# Fitting a Helical Minibinder to Flavodoxin

An acidic protein surface with exposed loops poses a chemical problem: a binder must replace the water around polar groups with well-placed hydrogen bonds while covering whatever nonpolar surface is available. Here the target is a flavodoxin from Gammaproteobacteria, and the binder has 72 residues.

Target sequence: MNQIVICVGSVYGAALETARAVRTALQAEGFSVELHEAPTLASVTETEGAVLICTSTTGTGDLPENIAPLYQGLTNEYPNIVGRPFGVITLGDSSYFESFGGAGDLIFEAFTELAAKPLSPLLKIDAQETADPEEVAVPWSREWARQLTNQ

Starting binder: SHERRLLYRVLEQIDHFEKGGAQVRDRLASDPAAADKKAAALREALERIPDSFTPEQLEAVRSDLAYLESIQ

Backbone model:
Amino acid sequence: MNQIVICVGSVYGAALETARAVRTALQAEGFSVELHEAPTLASVTETEGAVLICTSTTGTGDLPENIAPLYQGLTNEYPNIVGRPFGVITLGDSSYFESFGGAGDLIFEAFTELAAKPLSPLLKIDAQETADPEEVAVPWSREWARQLTNQ
Amino acid sequence: SHERRLLYRVLEQIDHFEKGGAQVRDRLASDPAAADKKAAALREALERIPDSFTPEQLEAVRSDLAYLESIQ
Repeated sequence: MNQIVICVGSVYGAALETARAVRTALQAEGFSVELHEAPTLASVTETEGAVLICTSTTGTGDLPENIAPLYQGLTNEYPNIVGRPFGVITLGDSSYFESFGGAGDLIFEAFTELAAKPLSPLLKIDAQETADPEEVAVPWSREWARQLTNQ
Repeated sequence: SHERRLLYRVLEQIDHFEKGGAQVRDRLASDPAAADKKAAALREALERIPDSFTPEQLEAVRSDLAYLESIQ
């Protein structure tokens, strides 16, 4: 499998910049990578390959508005994505315990409820531990993507 | 760049304050190390990138900083 679709949830740009760094790294590994800045259910159902979610968390654990349509589609329309490989990267801040990575939990649960295949555990990147999310996300994404070539 | 990462960090902080309200404020009042770190980021943004904010965002930065300094 050579195709990856990155779906971004970002309010102010941190998750988008992280996703762009991940795309660059995965393209350098030879993957065909699309990046969707306003993902909808069609971003998943009308594409092939693996889906990688890269989202920040807003408020008290909520999804950014630009990725909410994808989440609503997954939970309301019951698409057939059985066995679809996916991964989730979420940005959060553990000093706000209730808001730490909750957007990622929502998305991860939505995919698994539809029997999509998580290739790795949900990655939560803590702003308390790093100023540069891409320094965590890029190495993780390489390891996550290598599983596509082992399957 | 450093300034772009600082901007994103601060915008995320004021969003958490706005949407989290009293729960976020109470959490930070009970965690001085986290509160100090959040205040330091707001001070740095006011010094280095004040023109990067809308008037509404700048008001939030100043208001949140005032709160964080009040609980020190």

Every structure and binding outcome below comes from prediction, and none from measurement. In each round, a script mutates the working design, the best binder so far. Residues belong to the binder unless assigned to the target.

## Basic side chains on helices 1 and 3

Round 1 makes Lys19Phe in helix 1, and the calculation disfavors it. Neither this variant nor the starting binder docks reliably, so contacts cannot explain the difference.

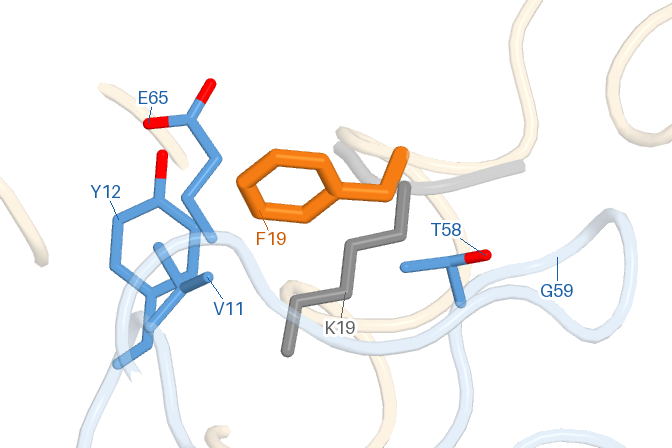
Lys19Phe near target Tyr12 and Thr58, with the old binder laid onto the new pose (old side chain gray, new orange, target residues blue). These views use one predicted model apiece and draw its polar contacts as dashes; a bond that most other predictions lack is treated as absent in the text.

In round 2, Lys37Arg in helix 3 makes little difference. The positive charge is conserved, the placement remains uncertain, and lysine stays.

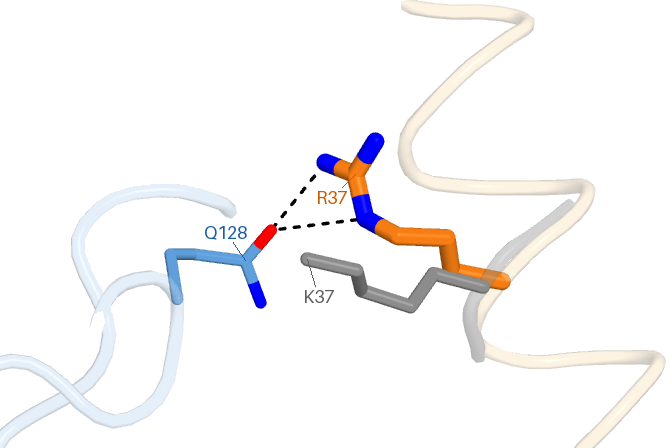
Lys37Arg beside target Gln128.

Round 3 brings Arg5Asn to helix 1 and is favored. The binder now takes a definite position, with Asn5 hydrogen-bonding to target Asp132 and Glu134. Arginine might seem the natural partner for these carboxylates, but a short amide probably fits their geometry better. Asn5 enters the working design.

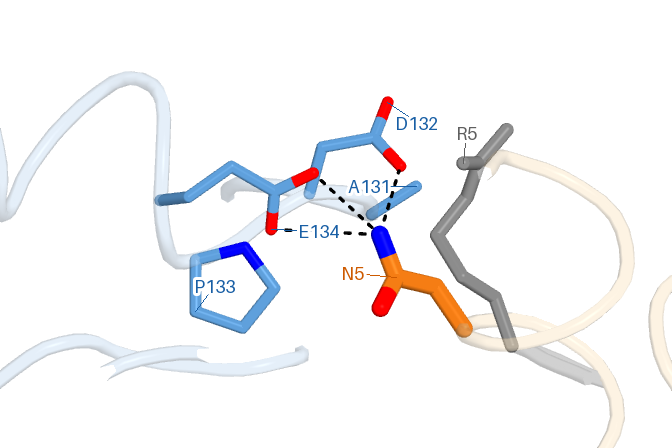
Arg5Asn beside target Asp132, Pro133 and Glu134.

## Around the target's aromatic loops

Leu11Tyr, in round 4, is neither favored nor disfavored, and leucine stays. Either side chain rests against target Tyr12, suggesting that this helix 1 position tolerates a ring. Elsewhere, His16 loses contact with target Phe97.

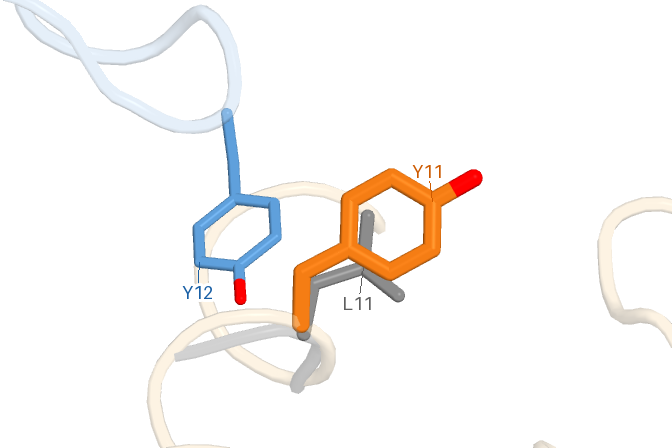
Leu11Tyr beside target Tyr12.

Round 5 tests Arg27Lys in helix 2, with an essentially neutral result. Arginine hydrogen-bonds to the backbone of target Ser95 and lies against target Tyr96 and Phe97. Lysine keeps only the tyrosine contact, and His16 again leaves target Phe97. These losses appear to cost little, but Arg27 is retained.

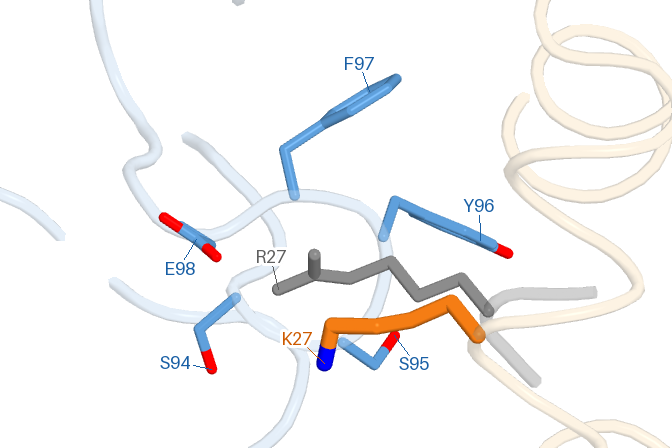
Arg27Lys along the target loop from Ser94 to Glu98.

## Helix 1 and its supporting contacts

The calculation disfavors Arg9Met in round 6. Arg9 only grazes target Ala131, yet with methionine the binder has no dependable placement. Longer-range attraction to the acidic target may be what is lost.

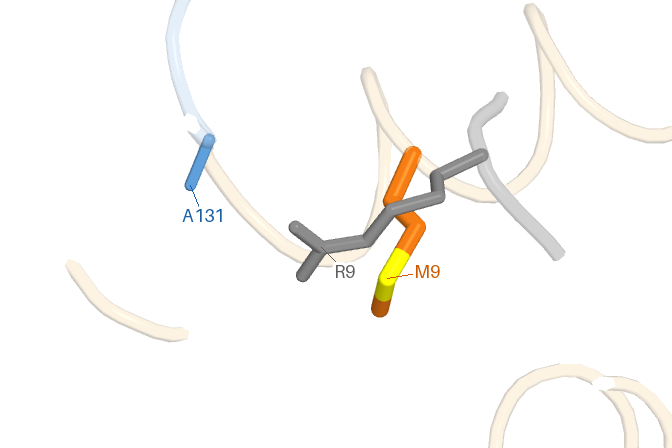
Arg9Met near target Ala131.

Round 7 combines Asn5Lys/Arg9Met/Lys38Gln and is disfavored. Docking becomes uncertain. Besides replacing the Asn5 amide and repeating Arg9Met, the variant removes Lys38 of helix 3, which forms a salt bridge with target Asp93, hydrogen-bonds to target Ser95 and touches target Tyr96. Any of the three mutations could contribute.

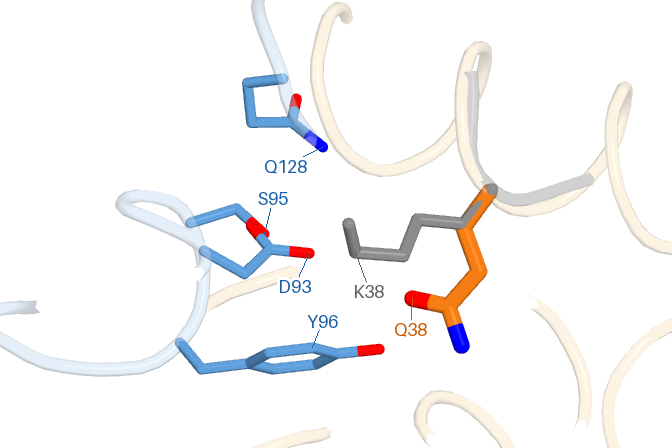
Lys38Gln near target Asp93, Ser95 and Tyr96, with the variant laid onto the earlier pose.

In round 8, Arg4His/Gln13Met is strongly favored. His4 stays against target Glu17 but exchanges arginine's salt bridge for a hydrogen bond, while Met13, like glutamine, merely brushes target Tyr96. Tyr8 gains a hydrogen bond to target Glu17, and Arg27 reaches target Glu98. The compact histidine may let Tyr8 share the carboxylate, although neither mutation is tested alone. Both are carried forward.

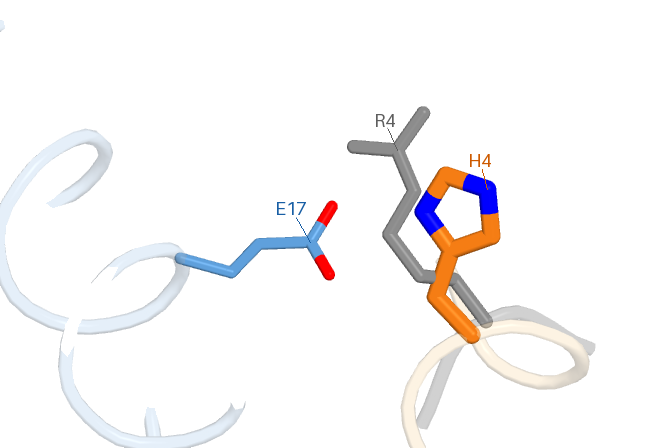
Arg4His beside target Glu17.

Round 9 introduces Tyr8His/Arg27Ala, which the calculation strongly disfavors. His8 keeps tyrosine's packing partners and bonds to the backbone of target Tyr12 and Ala14, but loses the hydrogen bond to target Glu17. Ala27 scarcely reaches target Ser95, whereas arginine lies along that loop and bonds to the backbone of target Ser94, Ser95 and Phe97. Reach plausibly matters at either position.

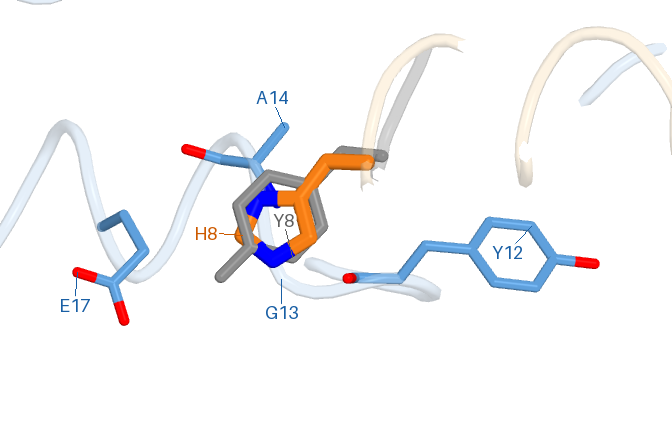
Tyr8His beside target Tyr12, Gly13, Ala14 and Glu17.

Leu11Met/Asp15Arg/Lys38Arg, in round 10, is heavily disfavored. Leu11 and Asp15 both meet target Tyr12 in the working design, but the variant finds no reliable position. Conserving the charge at position 38, opposite target Asp93, is not enough to preserve this interface.

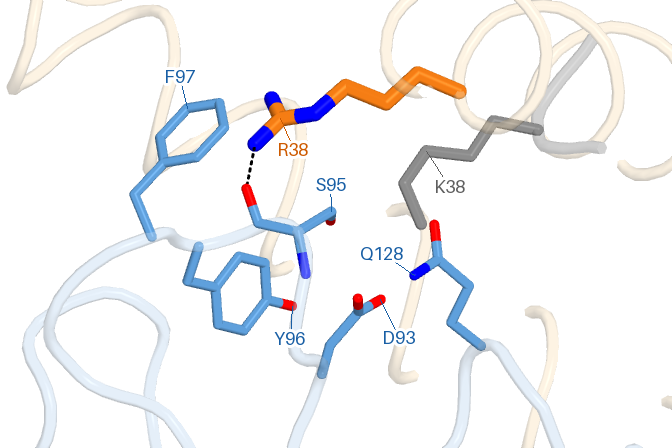
Lys38Arg near target Asp93, Ser95 and Tyr96.

Round 11 makes Asn5Arg/Tyr8Phe/Lys38Thr and is disfavored by a wide margin. No clear binding mode survives. Phenylalanine lacks the hydroxyl to bond with target Glu17, threonine cannot form a salt bridge with target Asp93, and Arg5 reverses round 3. Their separate costs are unknown.

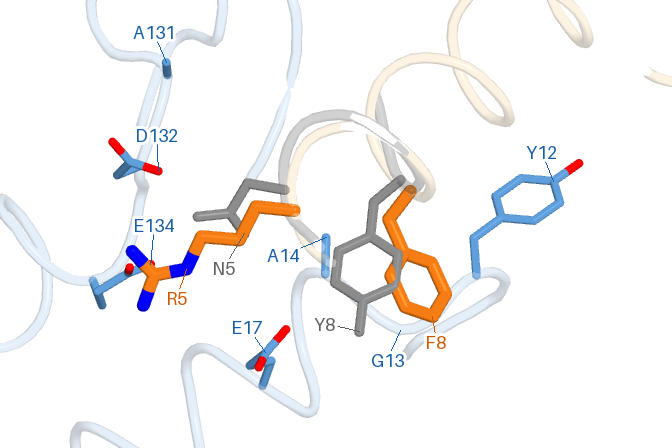
Tyr8Phe and Asn5Arg near target Glu17, Asp132 and Glu134, with the variant laid onto the earlier pose.

For round 12, the mutations are His4Lys/Gln23Leu/Lys37Gln, and they are strongly disfavored. In the working design, His4 bonds to target Glu17, Gln23 skims target Phe97, and Lys37 bonds to the backbone of target Gln128. The variant cannot be placed with confidence, perhaps because those hydrogen bonds are disturbed.

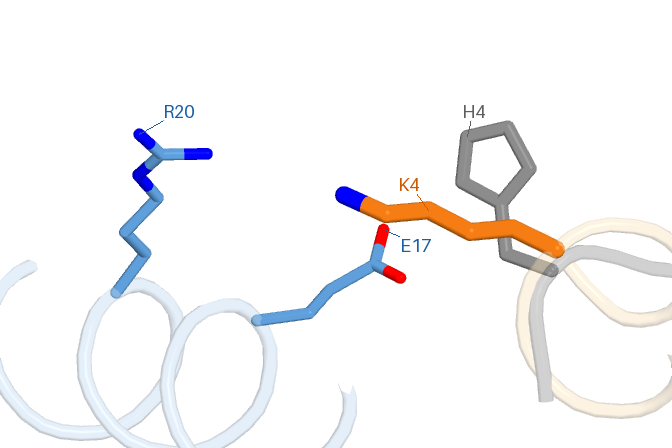
His4Lys near target Glu17 and Arg20, with the variant laid onto the earlier pose.

## Helix 3 opposite target Ser95 and Gln128

Round 13 tests His16Thr/Ala33Glu/Lys38Asn, which the calculation strongly favors. Asn38 gives up lysine's contacts with target Asp93 and Tyr96 and instead links target Ser95 and Gln128 through hydrogen bonds. Thr16 keeps histidine's contact with target Tyr96 but not Phe97, and position 33 has no stable target partner before or after.

Elsewhere, Asn5, Arg9 and Met13 settle against target Pro133, Ala127 and Tyr96, respectively, while Val24 stops packing against target Tyr96 and Arg27 against target Ser95. Smaller side chains at 16 and 38 may let helix 1 sit closer, but the gain belongs to the whole set. All three join the working design.

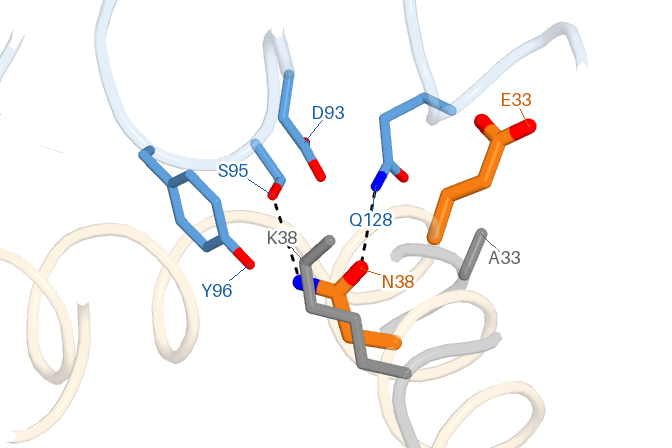
Lys38Asn and Ala33Glu, shown with target Asp93, Ser95, Tyr96 and Gln128.

In round 14, Ile14Ala/Lys37Arg/Leu68Ile is sharply disfavored. Arg37 loses lysine's bond to the backbone of target Gln128, and the binder shifts. Position 14 newly meets target Tyr12, while position 68 remains off the interface. New bonds from Asn5 and Arg9 apparently fail to offset those lost from Ser1 and His4 to target Glu17 and from His2 to target Asp132.

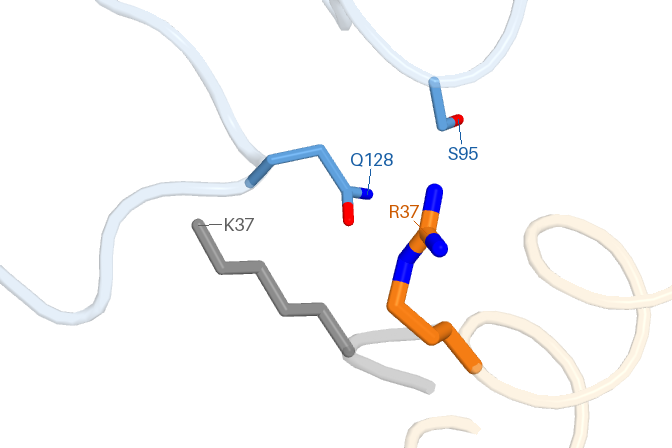
Lys37Arg near target Ser95 and Gln128.

## The helix 1 face and positions beyond it

His2Arg/Asn5Thr/Glu12Ile, in round 15, is strongly disfavored. Arg2 loses histidine's hold on target Asp132, and Thr5 touches target Ala131 in place of bonding to the carboxylates. The binder moves, taking position 12 from target Tyr12 to target Leu91, Gly92 and Ala127 and separating His4 from target Glu17. A nonpolar residue at 12 may encourage this alternative placement.

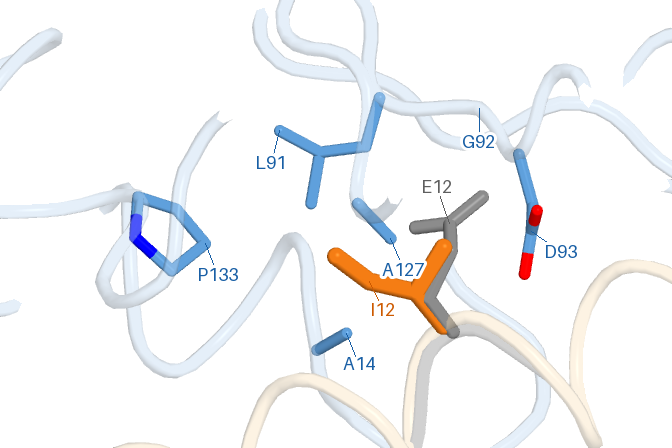
Glu12Ile near target Leu91, Gly92 and Ala127, with the old binder laid onto the new pose.

Round 16 isolates Leu68Ile in helix 4, and the calculation disfavors it. Neither side chain steadily touches the target, so the effect is presumably indirect, perhaps through packing between helices. Val24 replaces Met13 against target Tyr96, and Arg27 loses its bond to the backbone of target Phe97.

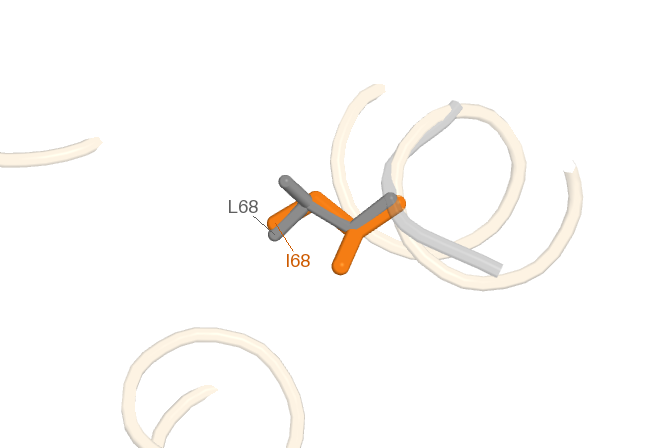
Leu68Ile, with no target residue close enough to draw.

Round 17 combines Arg9Lys/Leu11Phe/Gln23Met and is heavily disfavored. The original residues lie against target Ala127, Tyr12 and, lightly, Phe97, whereas the variant has no trustworthy placement. Position 11 accepts a ring in round 4, and the contacts do not reveal which mutation is responsible here.

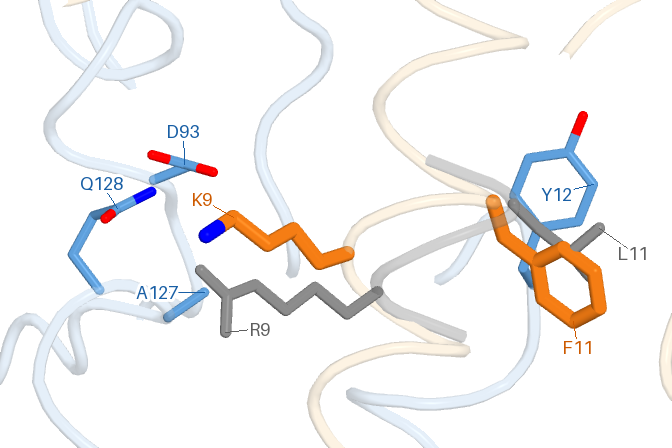
Arg9Lys and Leu11Phe near target Tyr12, Asp93, Ala127 and Gln128.

In round 18, Glu12Leu/Gln23Arg/Asn38Ser is disfavored by a large margin. Ser38 loses the links to target Ser95 and Gln128 and only grazes target Tyr96. The binder shifts, bringing Arg23 to target Thr60 and breaking the hydrogen bonds of Ser1, His2 and His4. Leu12 leaves target Tyr12 for target Ala14, Leu91 and Gly92, echoing round 15.

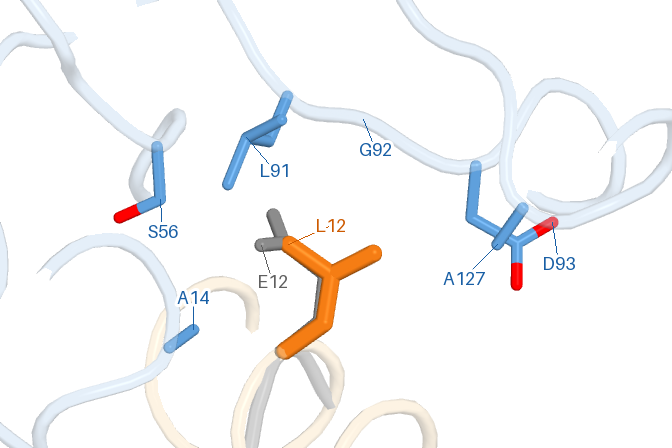
Glu12Leu near target Ala14, Leu91 and Gly92, with the old binder laid onto the new pose.

## The whole interface

The best design is that of round 13, which carries Arg4His/Arg5Asn/Gln13Met/His16Thr/Ala33Glu/Lys38Asn. It is strongly favored over the start, and its interface is predicted with confidence.

Final binder: SHEHNLLYRVLEMIDTFEKGGAQVRDRLASDPEAADKNAAALREALERIPDSFTPEQLEAVRSDLAYLESIQ

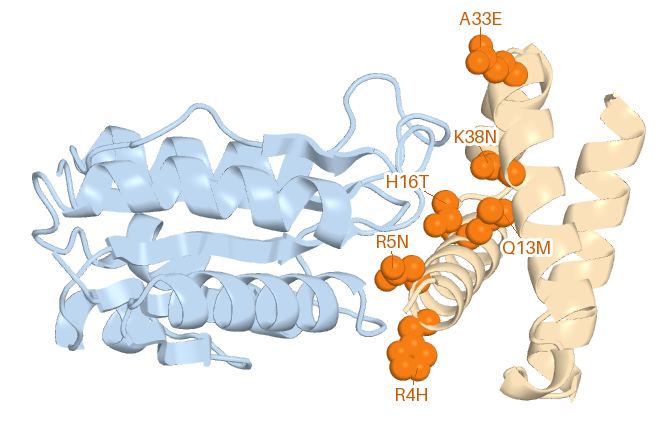
The final complex, with the target pale blue, the binder pale orange and side chains that differ from the start as orange spheres.

The predictions favor neutral hydrogen-bond donors facing the target's carboxylates along helix 1: Asn5 for target Asp132 and Glu134, and His4 and Tyr8 for target Glu17. Only Asn5 has its benefit isolated by a single mutation. Farther along, Leu11, Glu12 and Asp15 cover target Tyr12, while Met13 and Thr16 meet target Tyr96. The favored design also grips the target's loops with a long Arg27 at the backbone of target Ser94 and Phe97, Lys37 at target Gln128, and a short amide at 38 between target Ser95 and Gln128.

The predictions argue against methionine at 9, isoleucine at 68 and long cations at 4 or 5, despite the acidic partners there. Nonpolar residues at 12 are also suspect, though tested only in combination. On this surface, the reach and hydrogen-bond geometry of a side chain appear to count for more than opposite charge alone.